The target was a type II toxin-antitoxin system RelE/ParE family toxin from Bacillus.

Target sequence: MNYVVITEYPNLVFDKDFVKLLNAAHSKRAKLELLDSLYRLNRYGLDSMMAGSRLQEKSEGVGILYIQQDNMKLELMIEAKESFLFVRVHSFKREGLEAIRD

Starting nanobody, numbered sequentially along the chain: QVQLVESGGGSVQAGGSLRLSCAASGYLDSNYIVAWFRQAPGKGDERVAVIYRSNGGTNYADSVKGRFTISQDNAKNTVYLQMNSLKPEDTALYYCASRRAGFYSRPYRNWGQGTQVTVSS

The predicted pose of the binder on its target:
């Protein structure tokens, strides 16, 4: 099973790659923006996040949450499935470090 | 129950503009979400634009970003689709639909009958 539940976010289910990203080193501002986005997603749900323009719907029940803070560019795919919002990393990049990531 | 009626369709040359209207009968409170869909011959339905009535938020399909603008006039209970820089590929039956907002996606329960848009080269 490639999915993880985190106690603080009972409505969300995460893939293992996201958990690695969540634990990775980020600037304080980037980490806070990420945690705030997860809190709001878990509390308010898919439609509220899309109404706020933070989440771009790609298809019915599926959206991309764009998080850009400091040198971090993160895209999370959010999919409504069963009784959960499934969160997985769609892309992750750091400005100025992209060429080193290989 | 809310009824939706589209208008403003027609024929236009490529590069032209059209403005579609989706007039709602009955009350559309702030919990409704209104979207424009299109269906081209031989293709499935595509949602091209959506407006969240609660705060005016919008989203667009990649195929129409920068060219189409969805907006609302609450006094007239009407949602609009401004279509600029039209291409032959935009030829389709355009229709609006509404659904209630939810924690998860919900089905669209109110649908219009559609208005034809034809874009010639």
């Amino acid at each position: 099973m490639n999915y993880v539940v985190i106690t603080e976010y009972p409505n969300l289910v995460f893939d293992k790659d996201f958990v690695k990203l969540l634990n990775a080193a980020h600037s304080k501002r980037a980490k806070l923006e990420l945690l705030d986005s997860l809190y709001r997603l878990n509390r308010y749900g898919l439609d509220s996040m899309m109404a706020g323009s933070r989440l771009q719907e790609k298809s019915e029940g599926v959206g991309i949450l764009y998080i850009q803070q400091d040198n971090m560019k993160l895209e999370l795919m959010i999919e409504a499935k069963e009784s959960f919002l499934f969160v997985r990393v769609h892309s992750f990049k750091r400005e100025g470090l992209e060429a080193i990531r290989d | 129950q809310v009824q939706l009626v589209e208008s403003g369709g027609g024929s236009v040359q490529a590069g032209g503009s059209l403005r579609l209207s989706c007039a709602a009968s009955g009350y559309l409170d702030s919990n409704y979400i209104v979207a424009w869909f299109r269906q081209a011959p031989g293709k499935g339905d595509e949602r091209v634009a959506v407006i969240y009535r609660s705060n005016g938020g919008t989203n667009y399909a990649d195929s129409v970003k920068g060219r189409f603008t969805i907006s609302q006039d609450n006094a007239k209970n009407t949602v609009y689709l401004q279509m600029n820089s039209l291409k032959p590929e935009d030829t389709a039956l355009y229709y609006c639909a509404s659904r209630r907002a939810g924690f998860y996606s919900r089905p669209y329960r109110n649908w219009g009958q559609g208005t034809q848009v034809t874009v010639s080269s």

All structures and outcomes here came from computation, and none from measurement.

Computationally, the binder carrying Phe103Ala bound far less favorably than the starting nanobody, our initial parent sequence. Phe103, in CDR3, had rested against the target's Asn11, Asn42, Tyr44, Gly45 and Leu85, with a main-chain hydrogen bond to Leu46. Alanine gave no reliable model of the complex, presumably because a methyl group cannot cover so broad a patch.

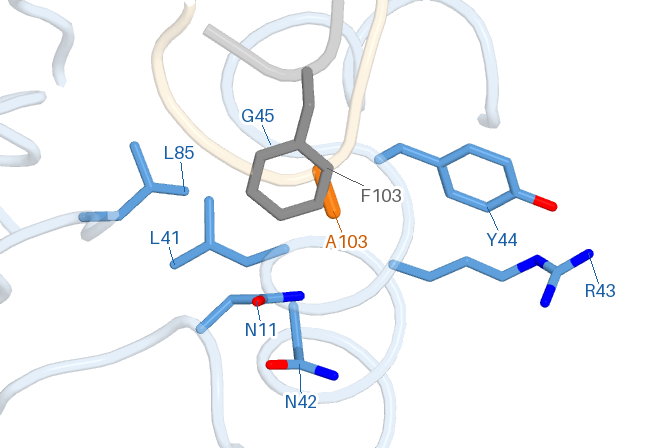
Phe103Ala near target Asn11, Asn42, Tyr44, Gly45 and Leu85, with the old side chain gray, the new one orange and target residues blue. In every panel, a dashed line is a polar contact in that particular model; the discussion ignores those that don't recur across predictions.

For Phe103Leu/Ser105Ala, the prediction was a binder likely looser than the parent sequence, and no dependable pose emerged. Leucine kept position 103 hydrophobic but lacked the flat ring. Ser105, also in CDR3, had only grazed the target's Leu46, Glu60, Gly61 and Ala80. That made the ring the likelier loss, though the two substitutions were not separated.

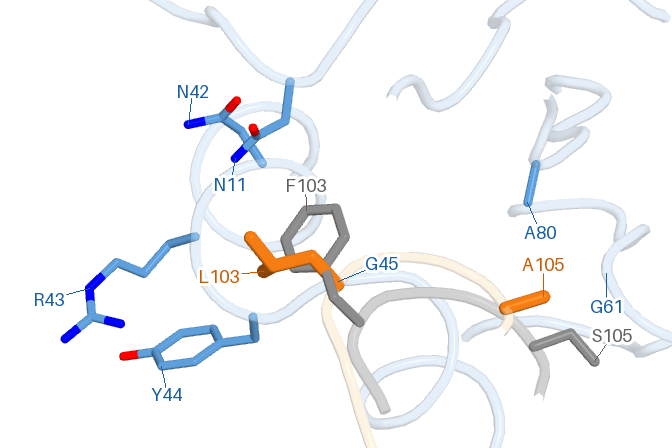
Phe103Leu/Ser105Ala near target Asn11, Asn42, Tyr44, Gly61 and Ala80.

With Ile33His, the predicted association deteriorated sharply. Ile33, in CDR1, had leaned on the target's Asp47. Histidine can pair with a carboxylate, yet this binder could not be placed with confidence. Perhaps the ring fitted poorly beside an aspartate already surrounded by other binder residues.

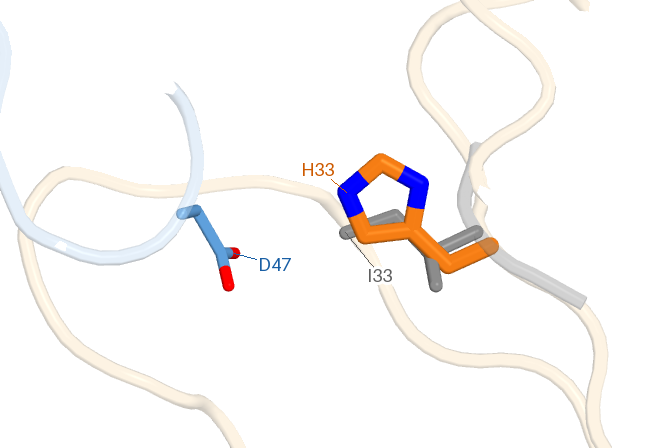
Ile33His beside target Asp47.

In the models, Asn55Met bound more favorably than the parent sequence. This CDR2 asparagine had touched the target's Ala51 and hydrogen-bonded to its backbone. Methionine gave up that bond but lay across both Ala51 and Gly52, small helical residues that probably suit a flexible nonpolar chain. Nearby, the binder's Gly57 gained a main-chain hydrogen bond with Ala51, and its Asn59 gained packing and a backbone hydrogen bond with target Glu57. This design became the parent sequence.

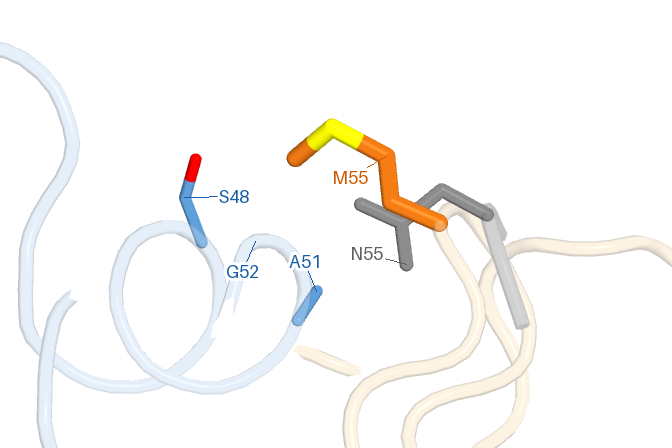
Asn55Met beside target Ala51 and Gly52.

Tyr52Met was predicted to be a looser binder than the new parent sequence. Tyr52, in CDR2, had covered the target's Asp47, Met50 and Ala51 and hydrogen-bonded to Glu57. Methionine offered neither a ring nor a hydrogen-bond donor, which may be why its pose was uncertain.

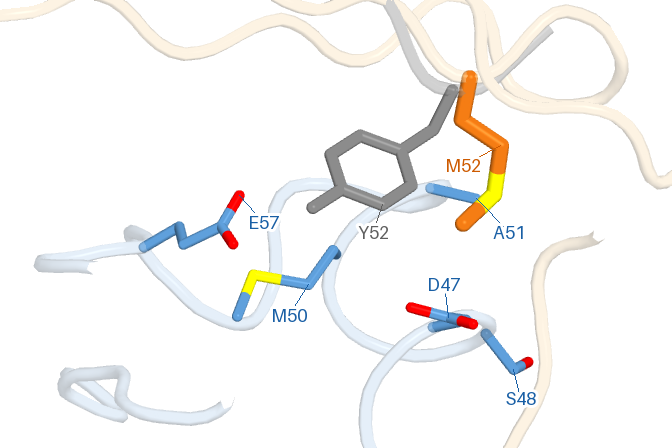
Tyr52Met, laid onto the earlier design's pose, near target Asp47, Met50, Ala51 and Glu57.

With Tyr52Gln, the modelled association seemed to weaken greatly, again without a trustworthy pose. Glutamine can donate hydrogen bonds, so a donor alone was apparently insufficient. The broad aromatic surface over target Met50 and Ala51 probably mattered.

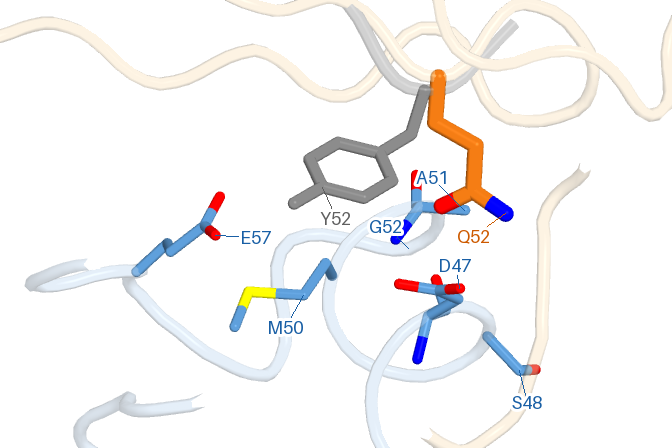
Tyr52Gln, laid onto the earlier design's pose, near target Asp47, Met50, Ala51 and Glu57.

Computationally, Tyr108Asp bound much less favorably than the parent sequence. This CDR3 tyrosine had merely brushed the target's Glu60, so lost contact hardly explained why the variant had no convincing pose. Aspartate may have been repelled by that glutamate, or the ring may have supported the loop.

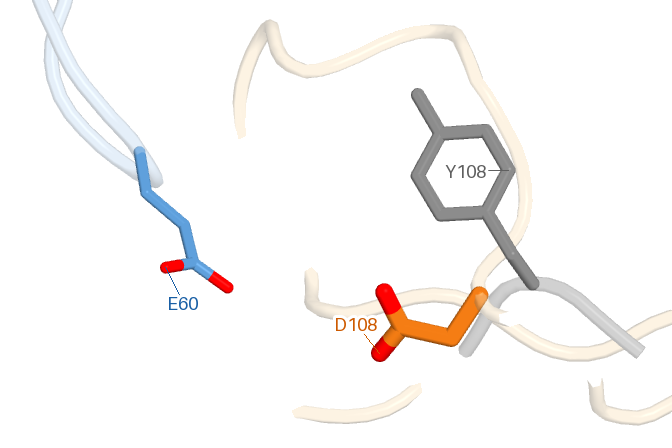
Tyr108Asp near target Glu60.

For Tyr52Trp, the prediction was a binder likely tighter than the parent sequence. Tryptophan retained the packing on target Asp47, Met50 and Ala51, extended it to Glu57, and hydrogen-bonded to Asp47 instead of Glu57. The binder's Asn59 picked up a hydrogen bond to Glu57, while Arg99 lost a salt bridge to target Glu60 and Ser105 lost its packing there. A larger ring that still carried a donor seemed to suit this partly nonpolar, partly acidic site. Trp52 was carried forward.

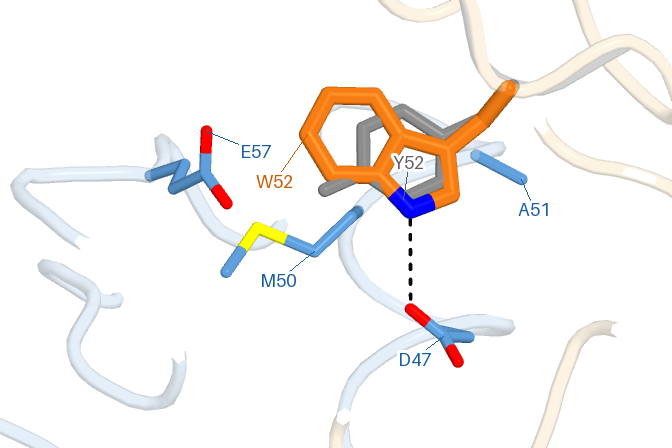
Tyr52Trp among target Asp47, Met50, Ala51 and Glu57.

With Ser105Pro, the predicted association improved. In this parent sequence, serine had hydrogen-bonded to the target's Glu60. Proline instead settled against Leu46 and Gly61, and the binder's Gly102 gained a main-chain hydrogen bond with target Asp47. Proline restricts the backbone, so it may have steadied CDR3 while adding nonpolar contact. It joined the parent sequence.

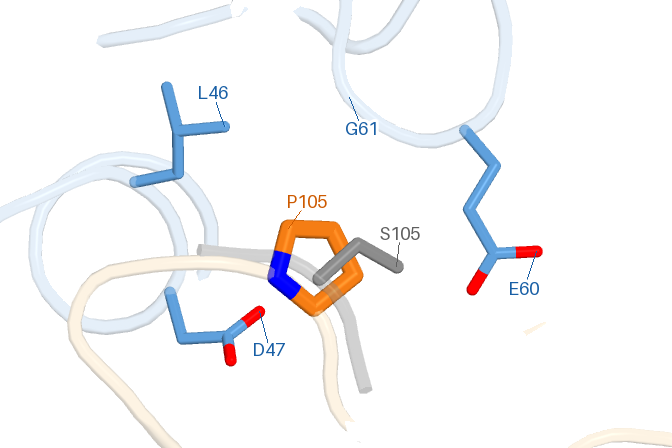
Ser105Pro near target Leu46, Asp47, Glu60 and Gly61.

By calculation, the binder carrying Thr58Ile/Tyr104Ile bound more favorably than the parent sequence. Position 58, in CDR2, only skimmed the target's Gln56 with either side chain. Tyr104, in CDR3, had contacted Ala80, Ser83 and Leu85 and hydrogen-bonded to the backbone of Ser83 and Phe84, whereas isoleucine kept only Ala80. The new main-chain bond between Gly102 and target Asp47 also disappeared. The contacts therefore did not explain the gain, and neither substitution could be credited alone. Both were kept.

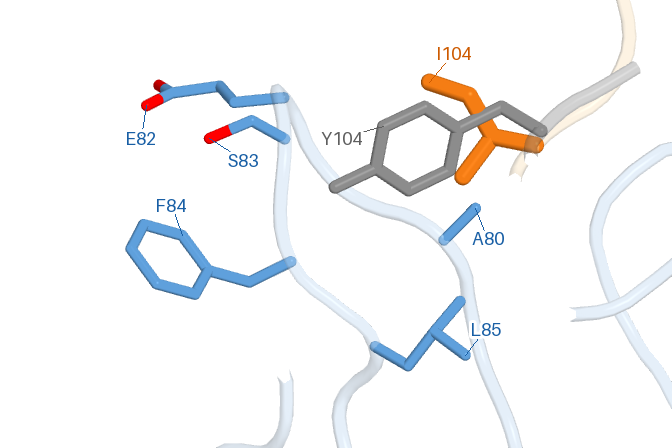
Tyr104Ile near target Ala80, Ser83, Phe84 and Leu85.

Arg99Leu was predicted to be a much looser binder than the parent sequence. By this stage, Arg99 in CDR3 formed salt bridges with both Asp47 and Glu60 of the target. Leucine left no reliable pose, plausibly because it took the positive charge away from two carboxylates.

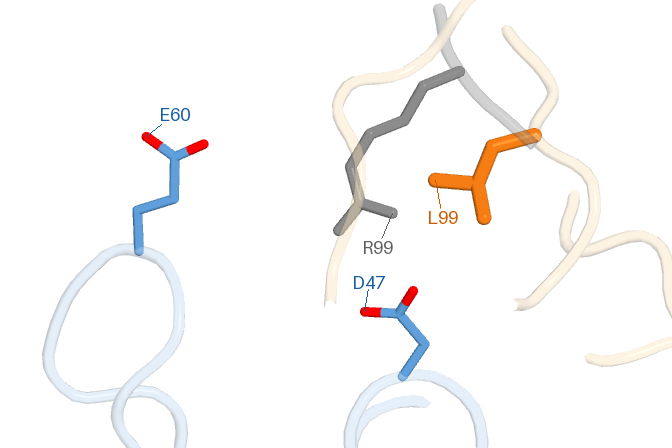
Arg99Leu near target Asp47 and Glu60.

With Arg99Tyr, the modelled association also deteriorated steeply, and the binder's placement was unresolved. Tyrosine brought length and a hydroxyl group but could not form either salt bridge. Together, the two replacements suggested that this acidic pair called for a positive charge.

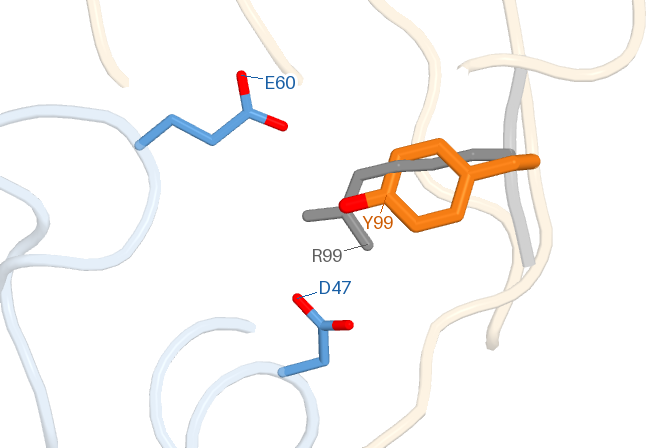
Arg99Tyr, laid onto the earlier design's pose, near target Asp47 and Glu60.

Computationally, Met55Asn/Ile104Tyr, which restored two starting residues, bound far less favorably than the parent sequence. Asn55 recovered its hydrogen bond to the backbone of target Ala51, but the packing on Gly52 and the bond from the binder's Gly57 to Ala51 were lost. Tyr104 touched Ala80 and Ser83 without its former hydrogen bonds, and the framework residue Arg47 gained a salt bridge to target Glu60. The decline agreed with the earlier benefit of Met55, although the share of each substitution was unknown.

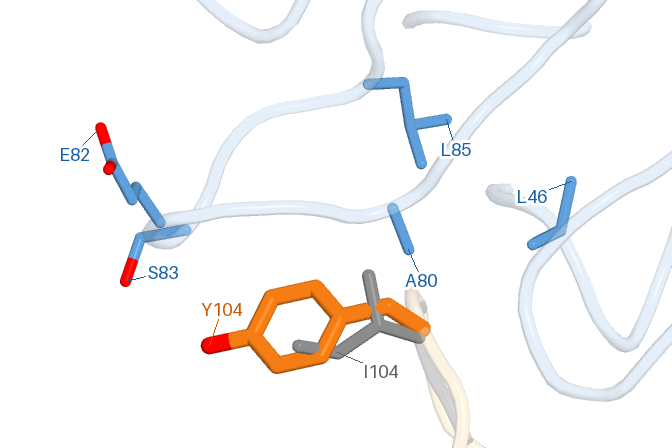
Ile104Tyr near target Ala80, Ser83 and Leu85.

For Phe103Met/Ile104Val, the prediction was a binder likely looser than the parent sequence. Met103 kept the main-chain bond to target Leu46 and the packing on Asn11 and Gly45, but no longer reached Asn42, Tyr44 or Leu85. Val104 touched Leu85 as well as Ala80. The smaller footprint at 103 offered a plausible explanation, though valine may have contributed.

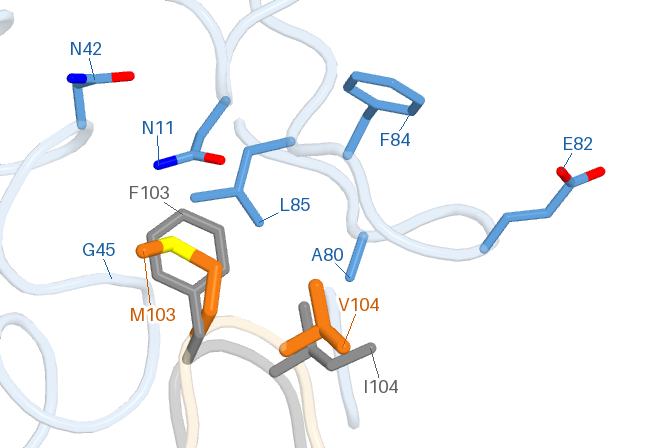
Phe103Met/Ile104Val near target Asn11, Asn42, Gly45, Ala80 and Leu85.

With Asn59Glu/Ile104Pro, the predicted association became much weaker, and no credible pose was found. Asn59, in CDR2, had hydrogen-bonded to the target's Gln56 and to both the side chain and backbone of Glu57. Glutamate removed the amide donor and put a negative charge by that acid. Proline, replacing the isoleucine that lay on target Ala80, may have distorted CDR3. Either could have been responsible.

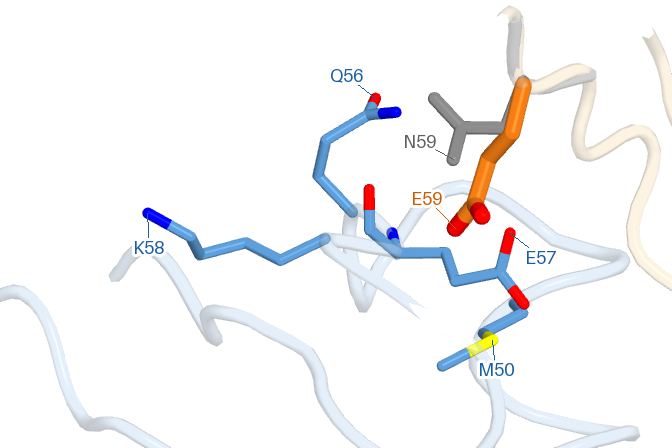
Asn59Glu, laid onto the earlier design's pose, near target Met50, Gln56, Glu57 and Lys58.

In the models, Met55Phe bound less favorably than the parent sequence. Where methionine had nestled against target Ala51 and Gly52, phenylalanine made only glancing contact. Hydrophobicity alone was apparently not enough, and a flexible chain probably followed this surface better than a rigid ring.

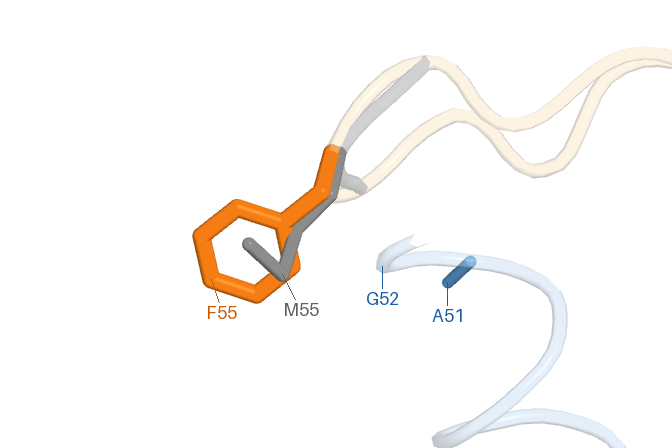
Met55Phe beside target Ala51 and Gly52.

Phe103Asp/Ile104Val was predicted to be a far looser binder than the parent sequence, with no dependable pose. Aspartate put a small, charged group where the ring had spanned the target's Tyr44, Gly45 and Leu85. Since Val104 had also been present in the milder Phe103Met design, the larger drop pointed to the aspartate.

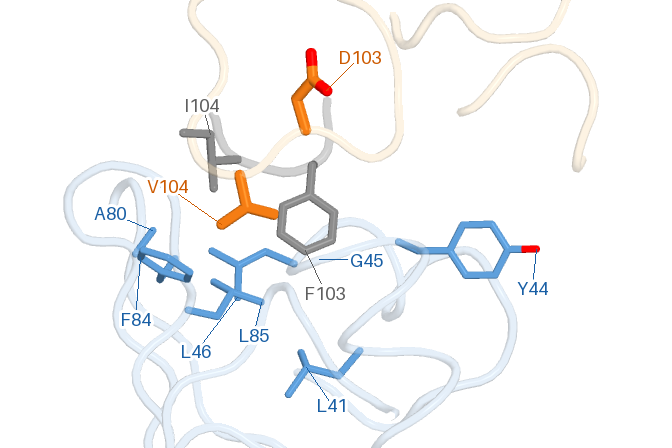
Phe103Asp/Ile104Val near target Tyr44, Gly45, Leu46, Ala80 and Leu85.

With Ala101Ser/Ile104Tyr, the modelled association seemed to deteriorate. Ala101, in CDR3, had sat against the target's Asp47, which serine scarcely reached. Tyr104 expanded from isoleucine's contact with Ala80 to Ser83, Phe84 and Leu85, and hydrogen-bonded to the Ser83 backbone. That extra contact did not make the pair an improvement, but the cost could not be assigned to either substitution.

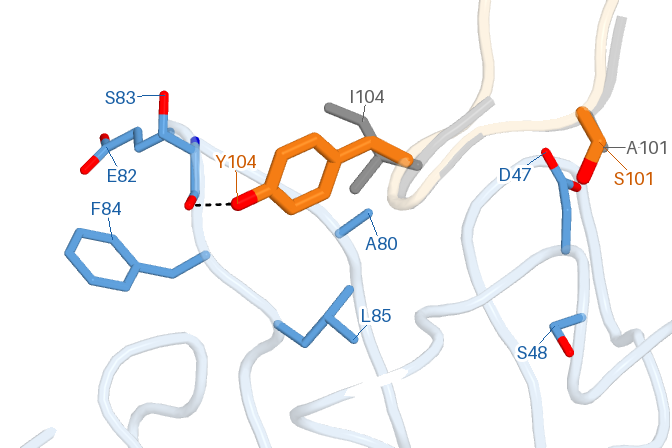
Ala101Ser/Ile104Tyr near target Asp47, Ala80, Ser83, Phe84 and Leu85.

The best design overall carried Tyr52Trp/Asn55Met/Thr58Ile/Tyr104Ile/Ser105Pro. It had a confidently modelled interface and was predicted to bind far better than the starting nanobody.

Its sequence was: QVQLVESGGGSVQAGGSLRLSCAASGYLDSNYIVAWFRQAPGKGDERVAVIWRSMGGINYADSVKGRFTISQDNAKNTVYLQMNSLKPEDTALYYCASRRAGFIPRPYRNWGQGTQVTVSS

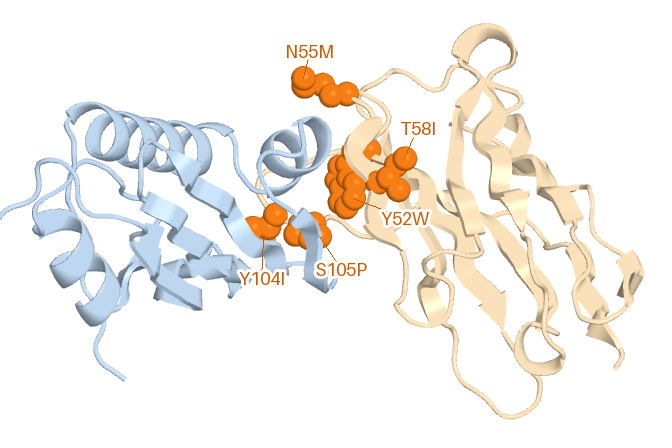
The whole final complex, with the target pale blue, the binder pale orange and side chains that differ from the start as orange spheres.

So what did this target want? The predictions favored aromatic rings at two binder positions: phenylalanine at 103, over the patch formed by target Asn11, Asn42, Tyr44, Gly45 and Leu85, and tryptophan at 52, over Asp47, Met50, Ala51 and Glu57. The target's acids were met by complementary partners, with Arg99 bridging Asp47 and Glu60, and Asn59 and the unvaried Arg47 engaging Glu57. Around these, the predictions favored flexible methionine at 55 against target Ala51 and Gly52, proline at 105 beside Glu60 and Gly61, and the original Ile33 and Ala101 next to Asp47. Ile58 and Ile104 were supported as a pair, and the evidence for Asn59 and Ala101 also came from double substitutions.

The changes to avoid, by the same predictions, were nonaromatic residues at 52 or 103, loss of the charge at 99, histidine at 33, phenylalanine at 55, and probably new negative charges near the target's Glu57 and Glu60.